Antibody edits against a PfEMP1 N-terminal segment domain-containing protein

Target sequence: MGMFKNFLLRQTLKAKMKGVPEAEREKMLAMMEKNPEFFKKIGEEVQKKVKAGQGEMAATMVVMREHQAELQKLMKE

Starting antibody Fv: VH: QVQLQQSGPRLVRPSQTLSLTCAISGDSISSRYSPWSWIRQSPSRGLEWLGRTYGYNPGRNDYAVSVKSRITVNPDTSRNQFTLQLNSVTPEDTALYYCARGGSGSNDLVFEYWGQGTLVTVSS VL: QSALTQPASVSGSPGQSITISCTGTSSDIFFLNFVTWYQQHPDKAPKVLLYHPYNRASGVSSRFSGSKSGNTASLTISGLQAEDQADYHCSSVPLDGVEVFGGGTKLTVL

In silico complex, binder last:
Amino acid sequence: MGMFKNFLLRQTLKAKMKGVPEAEREKMLAMMEKNPEFFKKIGEEVQKKVKAGQGEMAATMVVMREHQAELQKLMKE
Amino acid sequence: QVQLQQSGPRLVRPSQTLSLTCAISGDSISSRYSPWSWIRQSPSRGLEWLGRTYGYNPGRNDYAVSVKSRITVNPDTSRNQFTLQLNSVTPEDTALYYCARGGSGSNDLVFEYWGQGTLVTVSS
Amino acid sequence: QSALTQPASVSGSPGQSITISCTGTSSDIFFLNFVTWYQQHPDKAPKVLLYHPYNRASGVSSRFSGSKSGNTASLTISGLQAEDQADYHCSSVPLDGVEVFGGGTKLTVL
């Protein structure tokens, strides 16, 4: 269950992260694989804002700011 | 070809409202997910993003904290343009003002097209 | 005062390579992934060179390349030419969603 869920998450995020360098993309994907429910929540919040008409990166930055403390904690690990 | 043509007064007195217009050709103000921004440039502060609007969703604006209490950016779909209004100006608002179009998708915060610039002087 | 620090000026001779830095002053976790580089000649609007920070905009020479390490993004111009003399600006988006620009770098070609 977790292995197949992480594979699908990885493929989806690779498609969305085309502009991010491969090394940085892989580091982000590894962090997301370790914390799948948190990043699923992030993705859903971003999609909600984009569907409401906000630009994709602008929405991403707003949502990341709303979760900045947890994101910073995960990046230190 | 996308072109942004600016217009508006070049001299504004302190305490008045600075108003500029950016007319769009070769694209629509209502383009899906493309934001429309105002940016200014001065010797003391360099380039400074002021705010943006989305023409397809006019209630969706973002503003820089430094001007948030004084700024409005409005799309005008009937004229295919957008405007900047900056209230209560002081000489510190003297700058070269640009309008700009963001990219689509994940590039919405990359300023791909720029107007010609309008030098606005705030002076009595 | 900018959240992105650039050197005020750099110089080089034709044919040399030069590098312009853009250093963040905050601990934002994705800050450097959204760096954009603009070139600005006198009396002209800025033009996109590189974004996110490795991707060249359409029509930009392969002499321009981007990199990042630690809290610093870099623009490298190889094979320096007289036409490269311009101001160079970096920008990014901190986690608060507000766009920021560096102070700009004047490149002089000697």
């Amino acid at each position: 269950m977790g292995m197949f869920k992480n594979f699908l998450l990885r493929q989806t995020l690779k498609a969305k992260m085309k502009g991010v360098p491969e090394a940085e993309r892989e580091k982000m994907l590894a962090m997301m694989e370790k914390n799948p429910e948190f990043f699923k929540k992030i993705g859903e919040e971003v999609q909600k804002k984009v569907k409401a008409g906000q630009g994709e990166m602008a929405a991403t930055m707003v949502v990341m700011r709303e979760h900045q403390a947890e994101l910073q904690k995960l990046m230190k690990e | 070809q996308v072109q942004l043509q600016q217009s508006g007064p070049r001299l504004v007195r302190p305490s008045q409202t600075l108003s500029l217009t950016c007319a769009i050709s070769g694209d629509s103000i209502s383009s899906r997910y493309s934001p429309w921004s105002w940016i200014r440039q001065s010797p003391s502060r360099g380039l400074e993003w002021l705010g943006r609007t989305y023409g397809y969703n006019p209630g969706r604006n973002d503003y820089a904290v430094s001007v948030k209490s004084r700024i409005t950016v409005n799309p005008d779909t009937s004229r295919n343009q957008f405007t900047l209004q900056l209230n209560s100006v002081t000489p510190e608002d003297t700058a070269l003002y640009y309008c700009a179009r963001g990219g689509s998708g994940s590039n919405d915060l990359v300023f791909e097209y720029w107007g010609q610039g309008t030098l606005v002087t705030v002076s009595s | 005062q900018s959240a992105l620090t650039q050197p005020a000026s750099v110089s080089g001779s034709p044919g040399q390579s030069i590098t312009i830095s853009c250093t963040g002053t905050s601990s934002d976790i994705f800050f450097l992934n959204f760096v954009t580089w603009y070139q600005q000649h006198p009396d002209k609007a800025p033009k996109v060179l590189l974004y996110h920070p490795y991707n060249r905009a359409s029509g930009v020479s392969s002499r321009f390349s981007g990199s990042k390490s630690g809290n610093t993004a870099s623009l490298t111009i190889s094979g320096l030419q007289a036409e490269d003399q311009a101001d160079y600006h970096c920008s990014s988006v901190p986690l608060d969603g507000v766009e920021v620009f560096g102070g700009g770098t004047k490149l002089t070609v000697l």

The target was a Parcubacteria group protein annotated as containing a Plasmodium falciparum erythrocyte membrane protein-1 (PfEMP1) N-terminal segment domain. Every structure and change in binding described here was predicted, not measured. HC and LC mark the antibody's heavy and light chains, numbered sequentially along each, and residues without either label belong to the target.

The site was largely helical and rich in methionine. Met28, Met57, Ala58, Met61, Met64, Leu71 and Met75 offered a nonpolar surface, met mostly by the light chain, with charged Glu56 and Arg65 nearby. The heavy chain gathered around the loop from Gly53 to Gly55 and the start of the next helix. Another loop, Met17 to Pro21, lay on the light-chain side, near Glu24.

1. The HC Arg52Pro and HC Asp108Lys variant's predicted grip on the target was looser than that of the starting design, which remained the baseline. HC Asp108, in CDR-H3, had rested against Gly55 and Met57 and hydrogen-bonded to the backbone of Met57 and Ala58. Lysine cannot accept such bonds, a plausible cause of the loss. HC Arg52 had no steady contact, but proline could have distorted CDR-H2, and the variant could not be placed reliably.

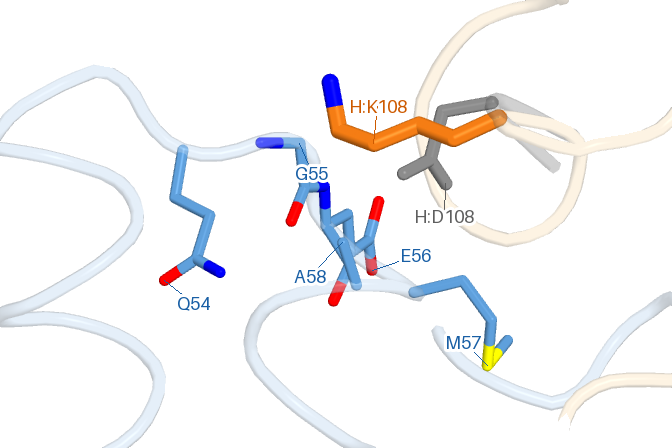
HC Asp108Lys laid onto the earlier pose beside target Gln54 to Ala58, with the old side chain gray, the new one orange and the target's residues blue. The close-ups each come from a single predicted structure, whose polar contacts are dashed; a bond that most other predictions lack is treated as absent in the text.

2. LC Phe30Tyr and LC Gly97Leu, compared with the baseline, produced tighter predicted binding. In CDR-L1, tyrosine kept the ring's contacts with Met28 and Met64 and added Met75. In CDR-L3, leucine reached Ala58, Met61 and Val62, where glycine had made no lasting contact. Elsewhere, HC Arg32 gained a hydrogen bond to the Lys51 backbone, while HC Tyr56 and HC Arg60 lost theirs to Gly53 and Gln54. Covering more nonpolar surface probably helped, and both edits were carried forward.

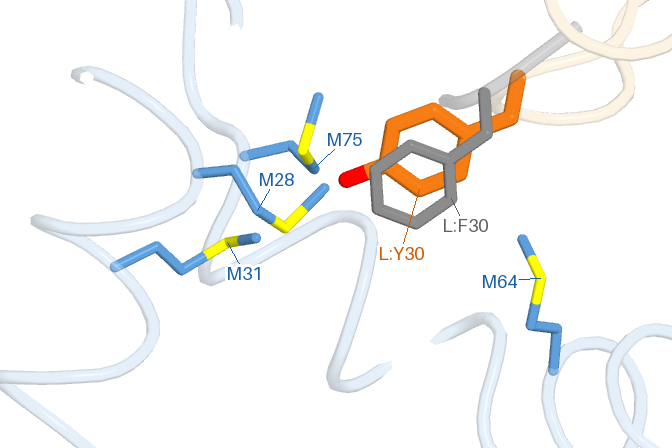
LC Phe30Tyr with target Met28, Met31, Met64 and Met75.

3. When HC Arg60Gln and LC Tyr54Lys were introduced into the baseline, modelled binding was weakened. LC Tyr54, in CDR-L2, had lain along Gly19, Val20 and Pro21 and hydrogen-bonded to Glu24, whereas lysine kept only Gly19. Glutamine in CDR-H2 gave up the arginine's faint contacts with Gln54 and Val62. A new hydrogen bond from LC Asn33 to Glu24 apparently did not compensate, and neither edit was kept.

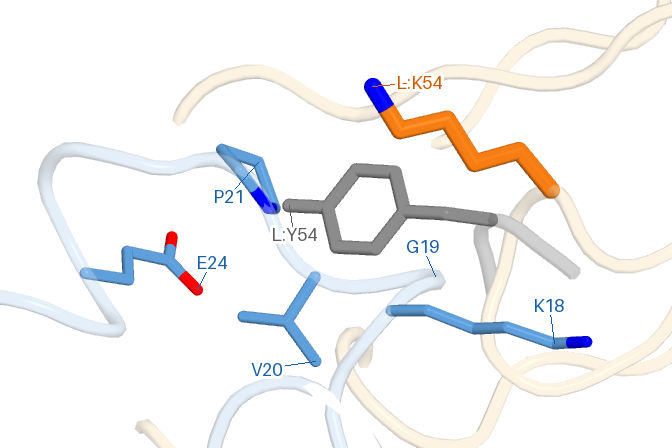
LC Tyr54Lys with target Lys18 to Pro21 and Glu24.

4. In summary, HC Tyr33His with LC Val93Trp was a predicted setback. The CDR-H1 tyrosine had touched Val50 and Gly55, and the CDR-L3 valine had touched Met61. Histidine offers less packing surface and tryptophan may have crowded Met61, but no dependable structure emerged to test either idea. The baseline stood.

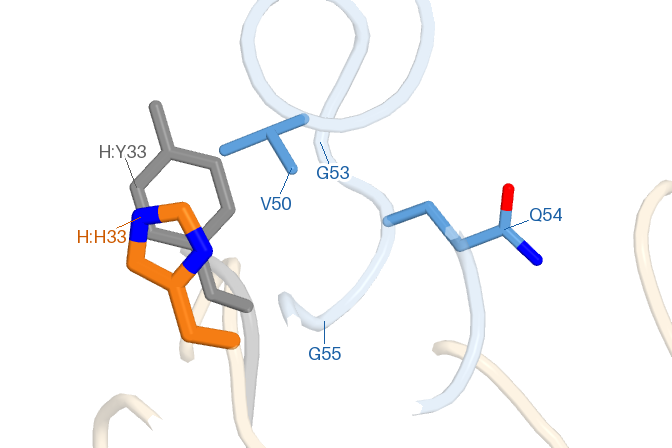
HC Tyr33His with target Val50 and Gly53 to Gly55.

5. Next to the baseline, the LC Tyr30Gly and LC Leu97Ile variant was predicted to bind worse. Glycine removed the ring that had covered Met28, Met64 and Met75, while isoleucine reshaped the side chain facing Ala58, Met61 and Val62. Losing the ring was the larger chemical change, but the variant's placement was uncertain and either edit could have mattered. Both were dropped.

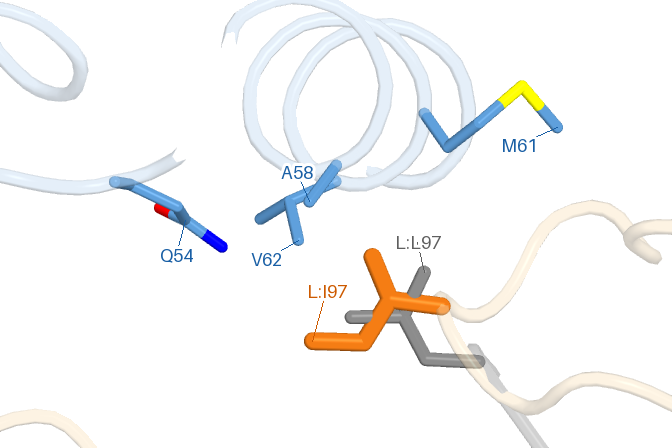
LC Leu97Ile with target Gln54, Ala58, Met61 and Val62.

6. The LC Leu95Ile variant's computed grip was looser than before. This CDR-L3 leucine had nestled among Met61, Met64, Arg65 and Gln68, and its replacement yielded no trustworthy model of the complex. Isoleucine is equally large and similarly nonpolar but branches nearer the backbone, so this lone edit suggested that shape mattered here. Leucine stayed.

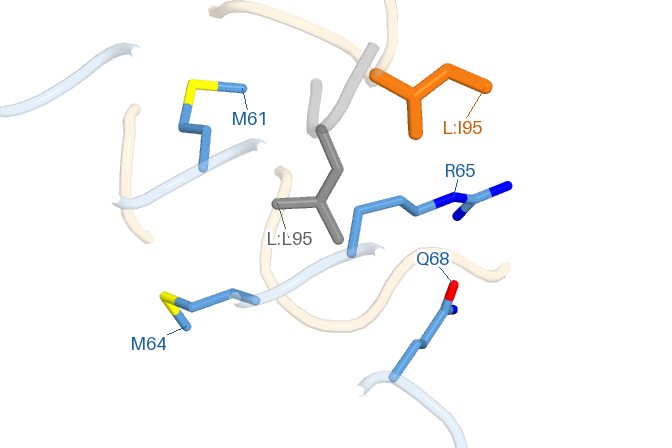
LC Leu95Ile with target Met61, Met64, Arg65 and Gln68.

7. LC Tyr30Ala and LC Tyr54Glu produced looser predicted binding than the baseline. Alanine held Met64 but fell short of Met28 and Met75. Glutamate still touched Gly19 and Pro21 and made a main-chain hydrogen bond with Gly19, but lost Val20 and Glu24. The HC Ser106 backbone bond to Glu56 and the LC Phe34 contact with Met64 also disappeared. Reduced packing was a likely cost, and the pair was set aside.

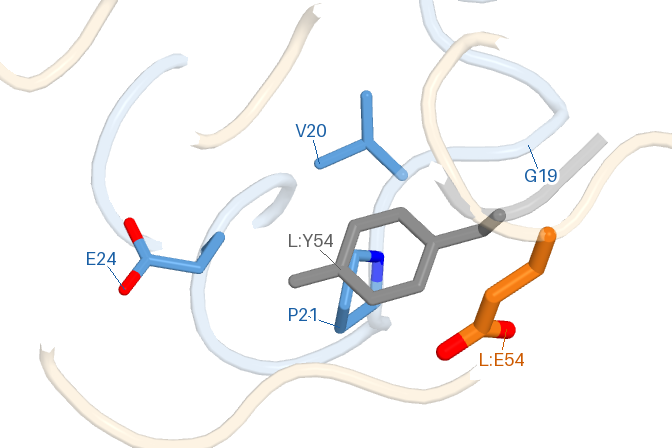
LC Tyr54Glu with target Gly19, Val20, Pro21 and Glu24.

8. Introducing HC Arg32Ile and LC Asn55Asp weakened computed binding. Isoleucine in CDR-H1 could not replace the arginine's hydrogen bond to the Lys51 backbone, while LC position 55 only grazed Lys18 with either side chain. LC Ile29, LC Val93 and LC Leu97 also lost contact with Gln72, Met61 and Val62, respectively, so the cost may have been spread across the interface. Neither edit was retained.

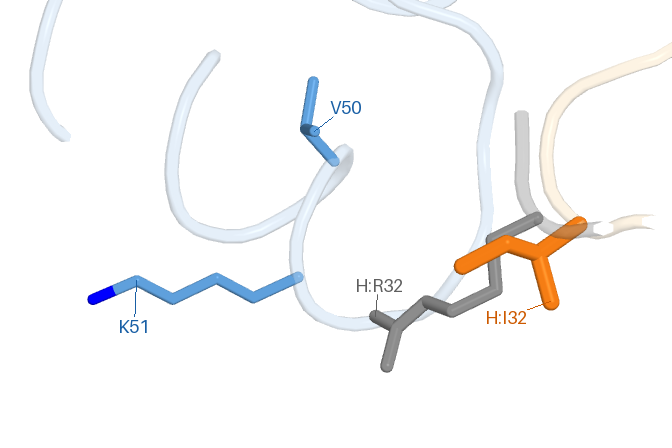
HC Arg32Ile with target Val50 and Lys51.

9. LC Pro94Asp amounted to a predicted improvement. Both proline and aspartate merely brushed Met61, so the benefit was probably indirect. Removing proline may have let CDR-L3 settle differently, since nearby LC Asp96 now formed a salt bridge with Arg65. LC Tyr30 exchanged Met28 for Leu71, LC Tyr54 gained packing against Glu24, and HC Ser106 lost its bond to Glu56. This design became the baseline.

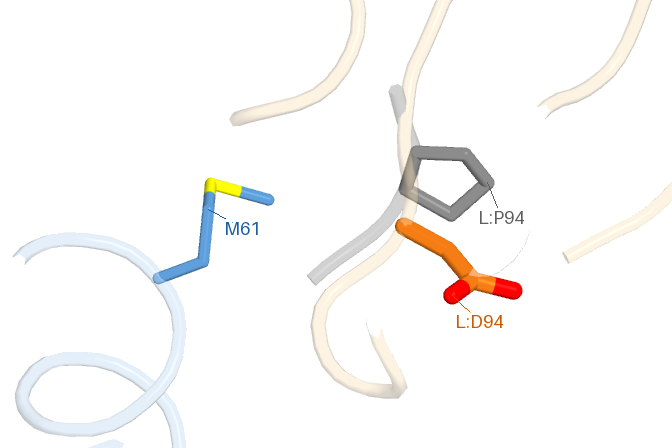
LC Pro94Asp with target Met61.

10. The HC Arg32Val and HC Asp108His variant's predicted grip was far looser than before. The edits removed side chains that had hydrogen-bonded to the target's backbone, the arginine at Lys51 and the aspartate at Met57 and Ala58. Valine has no polar group, and histidine is a bulky substitute for a carboxylate. Both anchors may have failed, although the bound arrangement was unresolved. The baseline was unchanged.

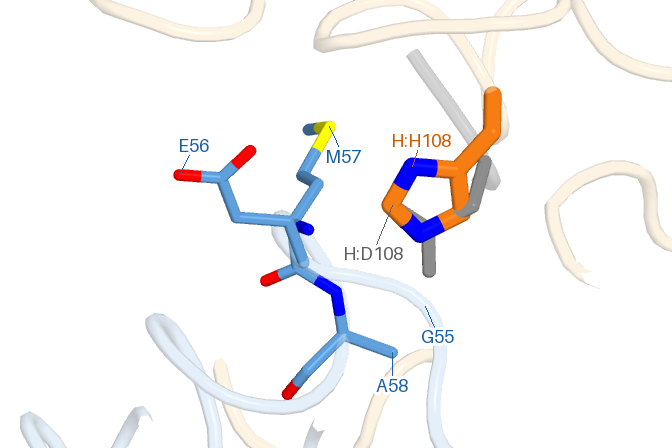
HC Asp108His with target Gly55 to Ala58.

11. Next to the baseline, the HC Tyr33Trp variant was expected to bind about equally well. Both aromatic residues lay against Gly53 and Gly55, and a main-chain hydrogen bond with Gly53 gave way to a bond to the Val50 backbone. Glycines leave the backbone exposed, and either large ring seemed able to cover it. Tyrosine was retained.

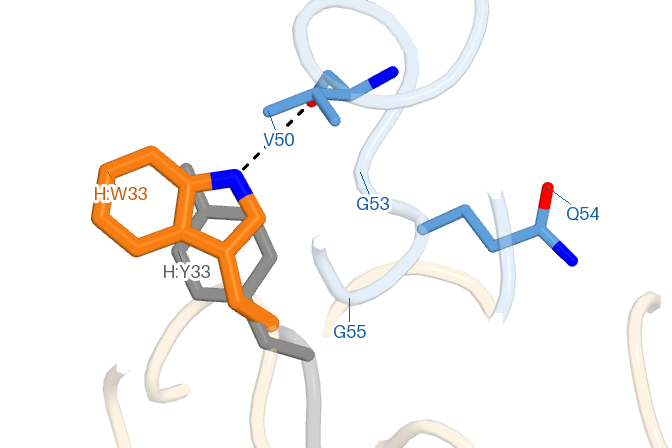
HC Tyr33Trp with target Val50 and Gly53 to Gly55.

12. HC Gly105Arg and LC Asp94Thr, compared with the baseline, produced tighter modelled binding. The CDR-H3 glycine had scarcely reached Glu56, whereas arginine lay against it and formed both a salt bridge and a main-chain hydrogen bond. Threonine, like aspartate, only skimmed Met61. HC Arg32 and HC Tyr56 gained packing at Gly53 and Gln54, while LC Tyr30 and LC Tyr54 lost it at Leu71 and Glu24. The new charge pair was the likeliest explanation, though untested alone. Both edits entered the baseline.

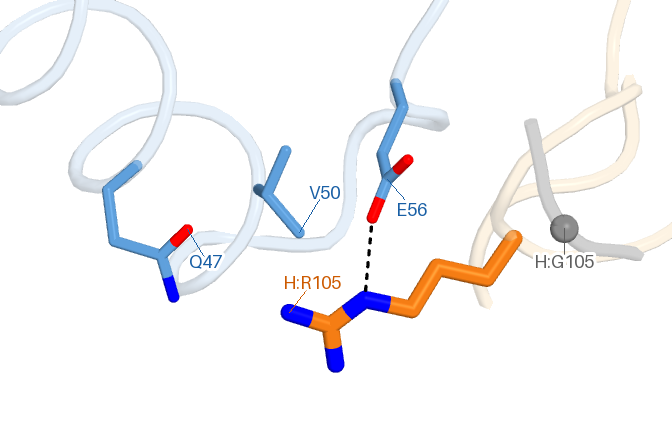
HC Gly105Arg with target Gln47, Val50 and Glu56.

13. When LC His52Trp and LC Leu95Trp were introduced, predicted binding was left essentially unchanged. LC Trp52 kept the histidine's contact with Met57 and added Met61. LC Trp95 kept all the leucine's partners and added a bond from its backbone to Arg65. HC Arg105, HC Val110 and LC Tyr30 gained contacts too, while LC Phe34 lost Met57. The contacts did not explain why this fuller interface brought no gain, and neither edit was adopted.

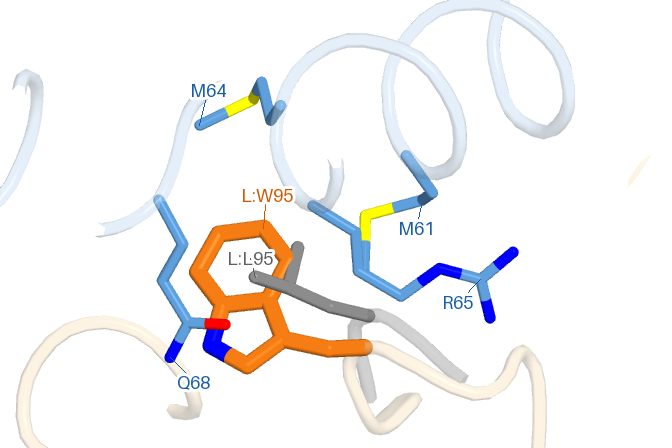
LC Leu95Trp with target Met61, Met64, Arg65 and Gln68.

14. Taken together, LC Tyr30Phe and LC Tyr54Asp were a computed improvement. LC Tyr30 had by then rested only on Met64, and the restored phenylalanine reached Met28 and Met75 as well, suitable partners for a nonpolar ring. Aspartate traded the contacts of LC Tyr54 for packing and a main-chain hydrogen bond with Lys18, whose charge may have suited it, although no salt bridge appeared. LC Pro53 gained Lys18 and Gly19, and HC Arg105 gained Val50. Both edits were carried forward, their separate contributions unknown.

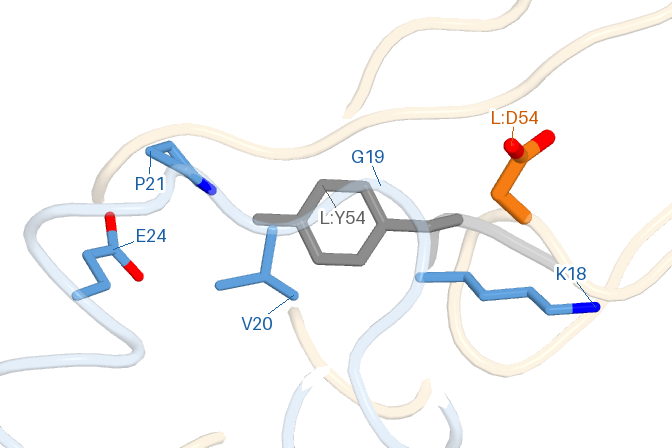
LC Tyr54Asp with target Lys18 to Pro21 and Glu24.

15. Beside the baseline, the LC Ile29Val variant was predicted to bind about as well. Isoleucine in CDR-L1 had touched Met64 and Leu71, and the shorter valine touched Leu71 and Gln72. This part of the helix apparently accepted either branched, nonpolar side chain, and isoleucine remained.

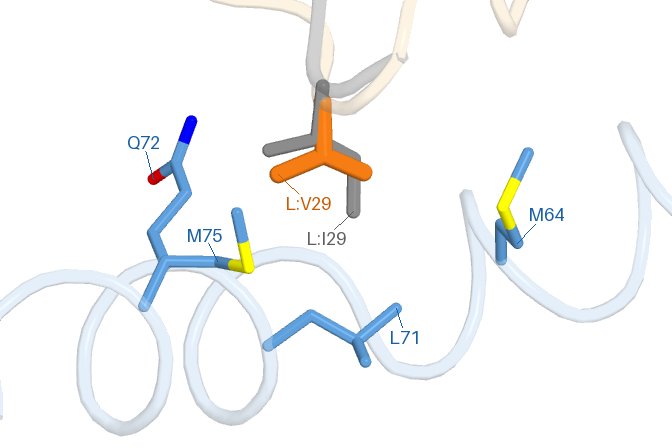
LC Ile29Val with target Met64, Leu71, Gln72 and Met75.

16. The HC Ser106Glu and LC Asp96Thr variant's modelled grip was far looser than before. The serine had sat at the fringe of Glu56 and Met57, so glutamate may have brought like charges together. Threonine removed the charge that had paired with Arg65. Both explanations were inferences, since the variant found no convincing position on the target, and both edits were discarded.

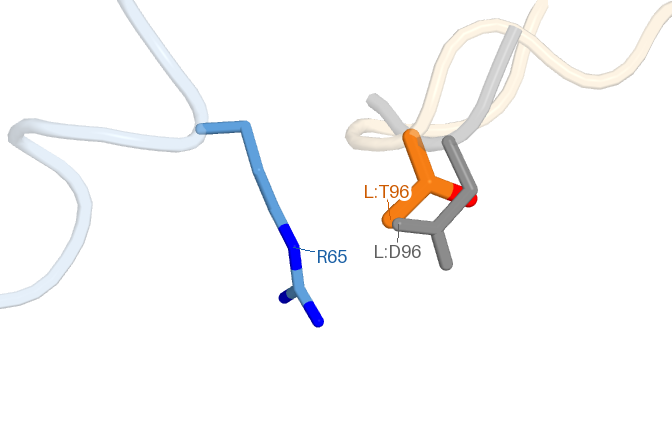
LC Asp96Thr laid onto the earlier pose beside target Arg65.

17. HC Asp108Ser and LC His52Gln produced far looser predicted binding than the baseline. The aspartate had hydrogen-bonded to the backbone of Glu56, Met57 and Ala58, and the histidine had leaned on Met57. A helix's first turn exposes amide groups that suit a carboxylate, and short, neutral serine probably served them less well. No reliable complex was obtained, and glutamine's share of the loss was unknown. Neither edit was kept.

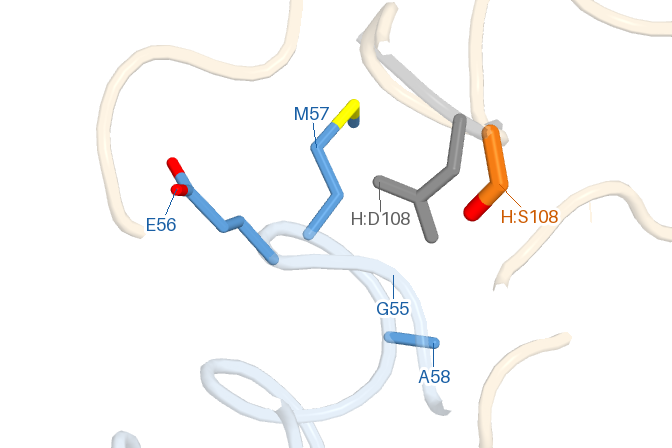
HC Asp108Ser laid onto the earlier pose beside target Gly55 to Ala58.

Design 14 was the best overall and was predicted to bind far better than the start, with a confidently modelled interface. Its net edits were HC Gly105Arg, LC Tyr54Asp, LC Pro94Thr and LC Gly97Leu.

Final sequence: VH: QVQLQQSGPRLVRPSQTLSLTCAISGDSISSRYSPWSWIRQSPSRGLEWLGRTYGYNPGRNDYAVSVKSRITVNPDTSRNQFTLQLNSVTPEDTALYYCARGGSRSNDLVFEYWGQGTLVTVSS VL: QSALTQPASVSGSPGQSITISCTGTSSDIFFLNFVTWYQQHPDKAPKVLLYHPDNRASGVSSRFSGSKSGNTASLTISGLQAEDQADYHCSSVTLDLVEVFGGGTKLTVL

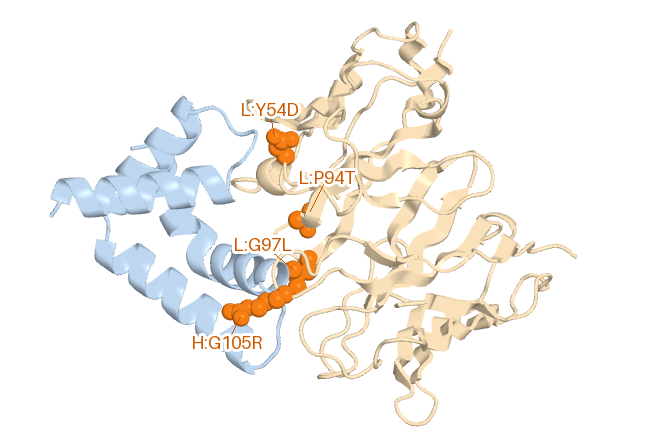
The whole final complex, with the target pale blue, the binder pale orange and side chains differing from the start as orange spheres.

The predictions favored nonpolar cover for the target's methionine-rich face: an aromatic ring at LC 30 against Met28, Met64 and Met75, and leucines at LC 95 and LC 97 around Met61, supported by LC Phe34 and HC Leu109. Around that cover they favored matched polar groups, with HC Asp108 at the start of the helix, HC Arg105 opposite Glu56, LC Asp96 opposite Arg65 and HC Arg32 at the Lys51 backbone. Aspartate or threonine in place of proline at LC 94 appeared in improved designs, as did aspartate at LC 54 alongside LC Phe30. Tryptophan at HC 33, tryptophans at LC 52 and LC 95 together, and valine at LC 29 were tolerated without predicted gain.

The predictions disfavored isoleucine at LC 95 and every design that replaced HC Asp108 or HC Arg32, shrank LC 30 to alanine or glycine, or placed an acid near Glu56 while removing the one facing Arg65. Apart from LC Leu95Ile, those warnings came from paired edits, so they applied most firmly to the combinations tried.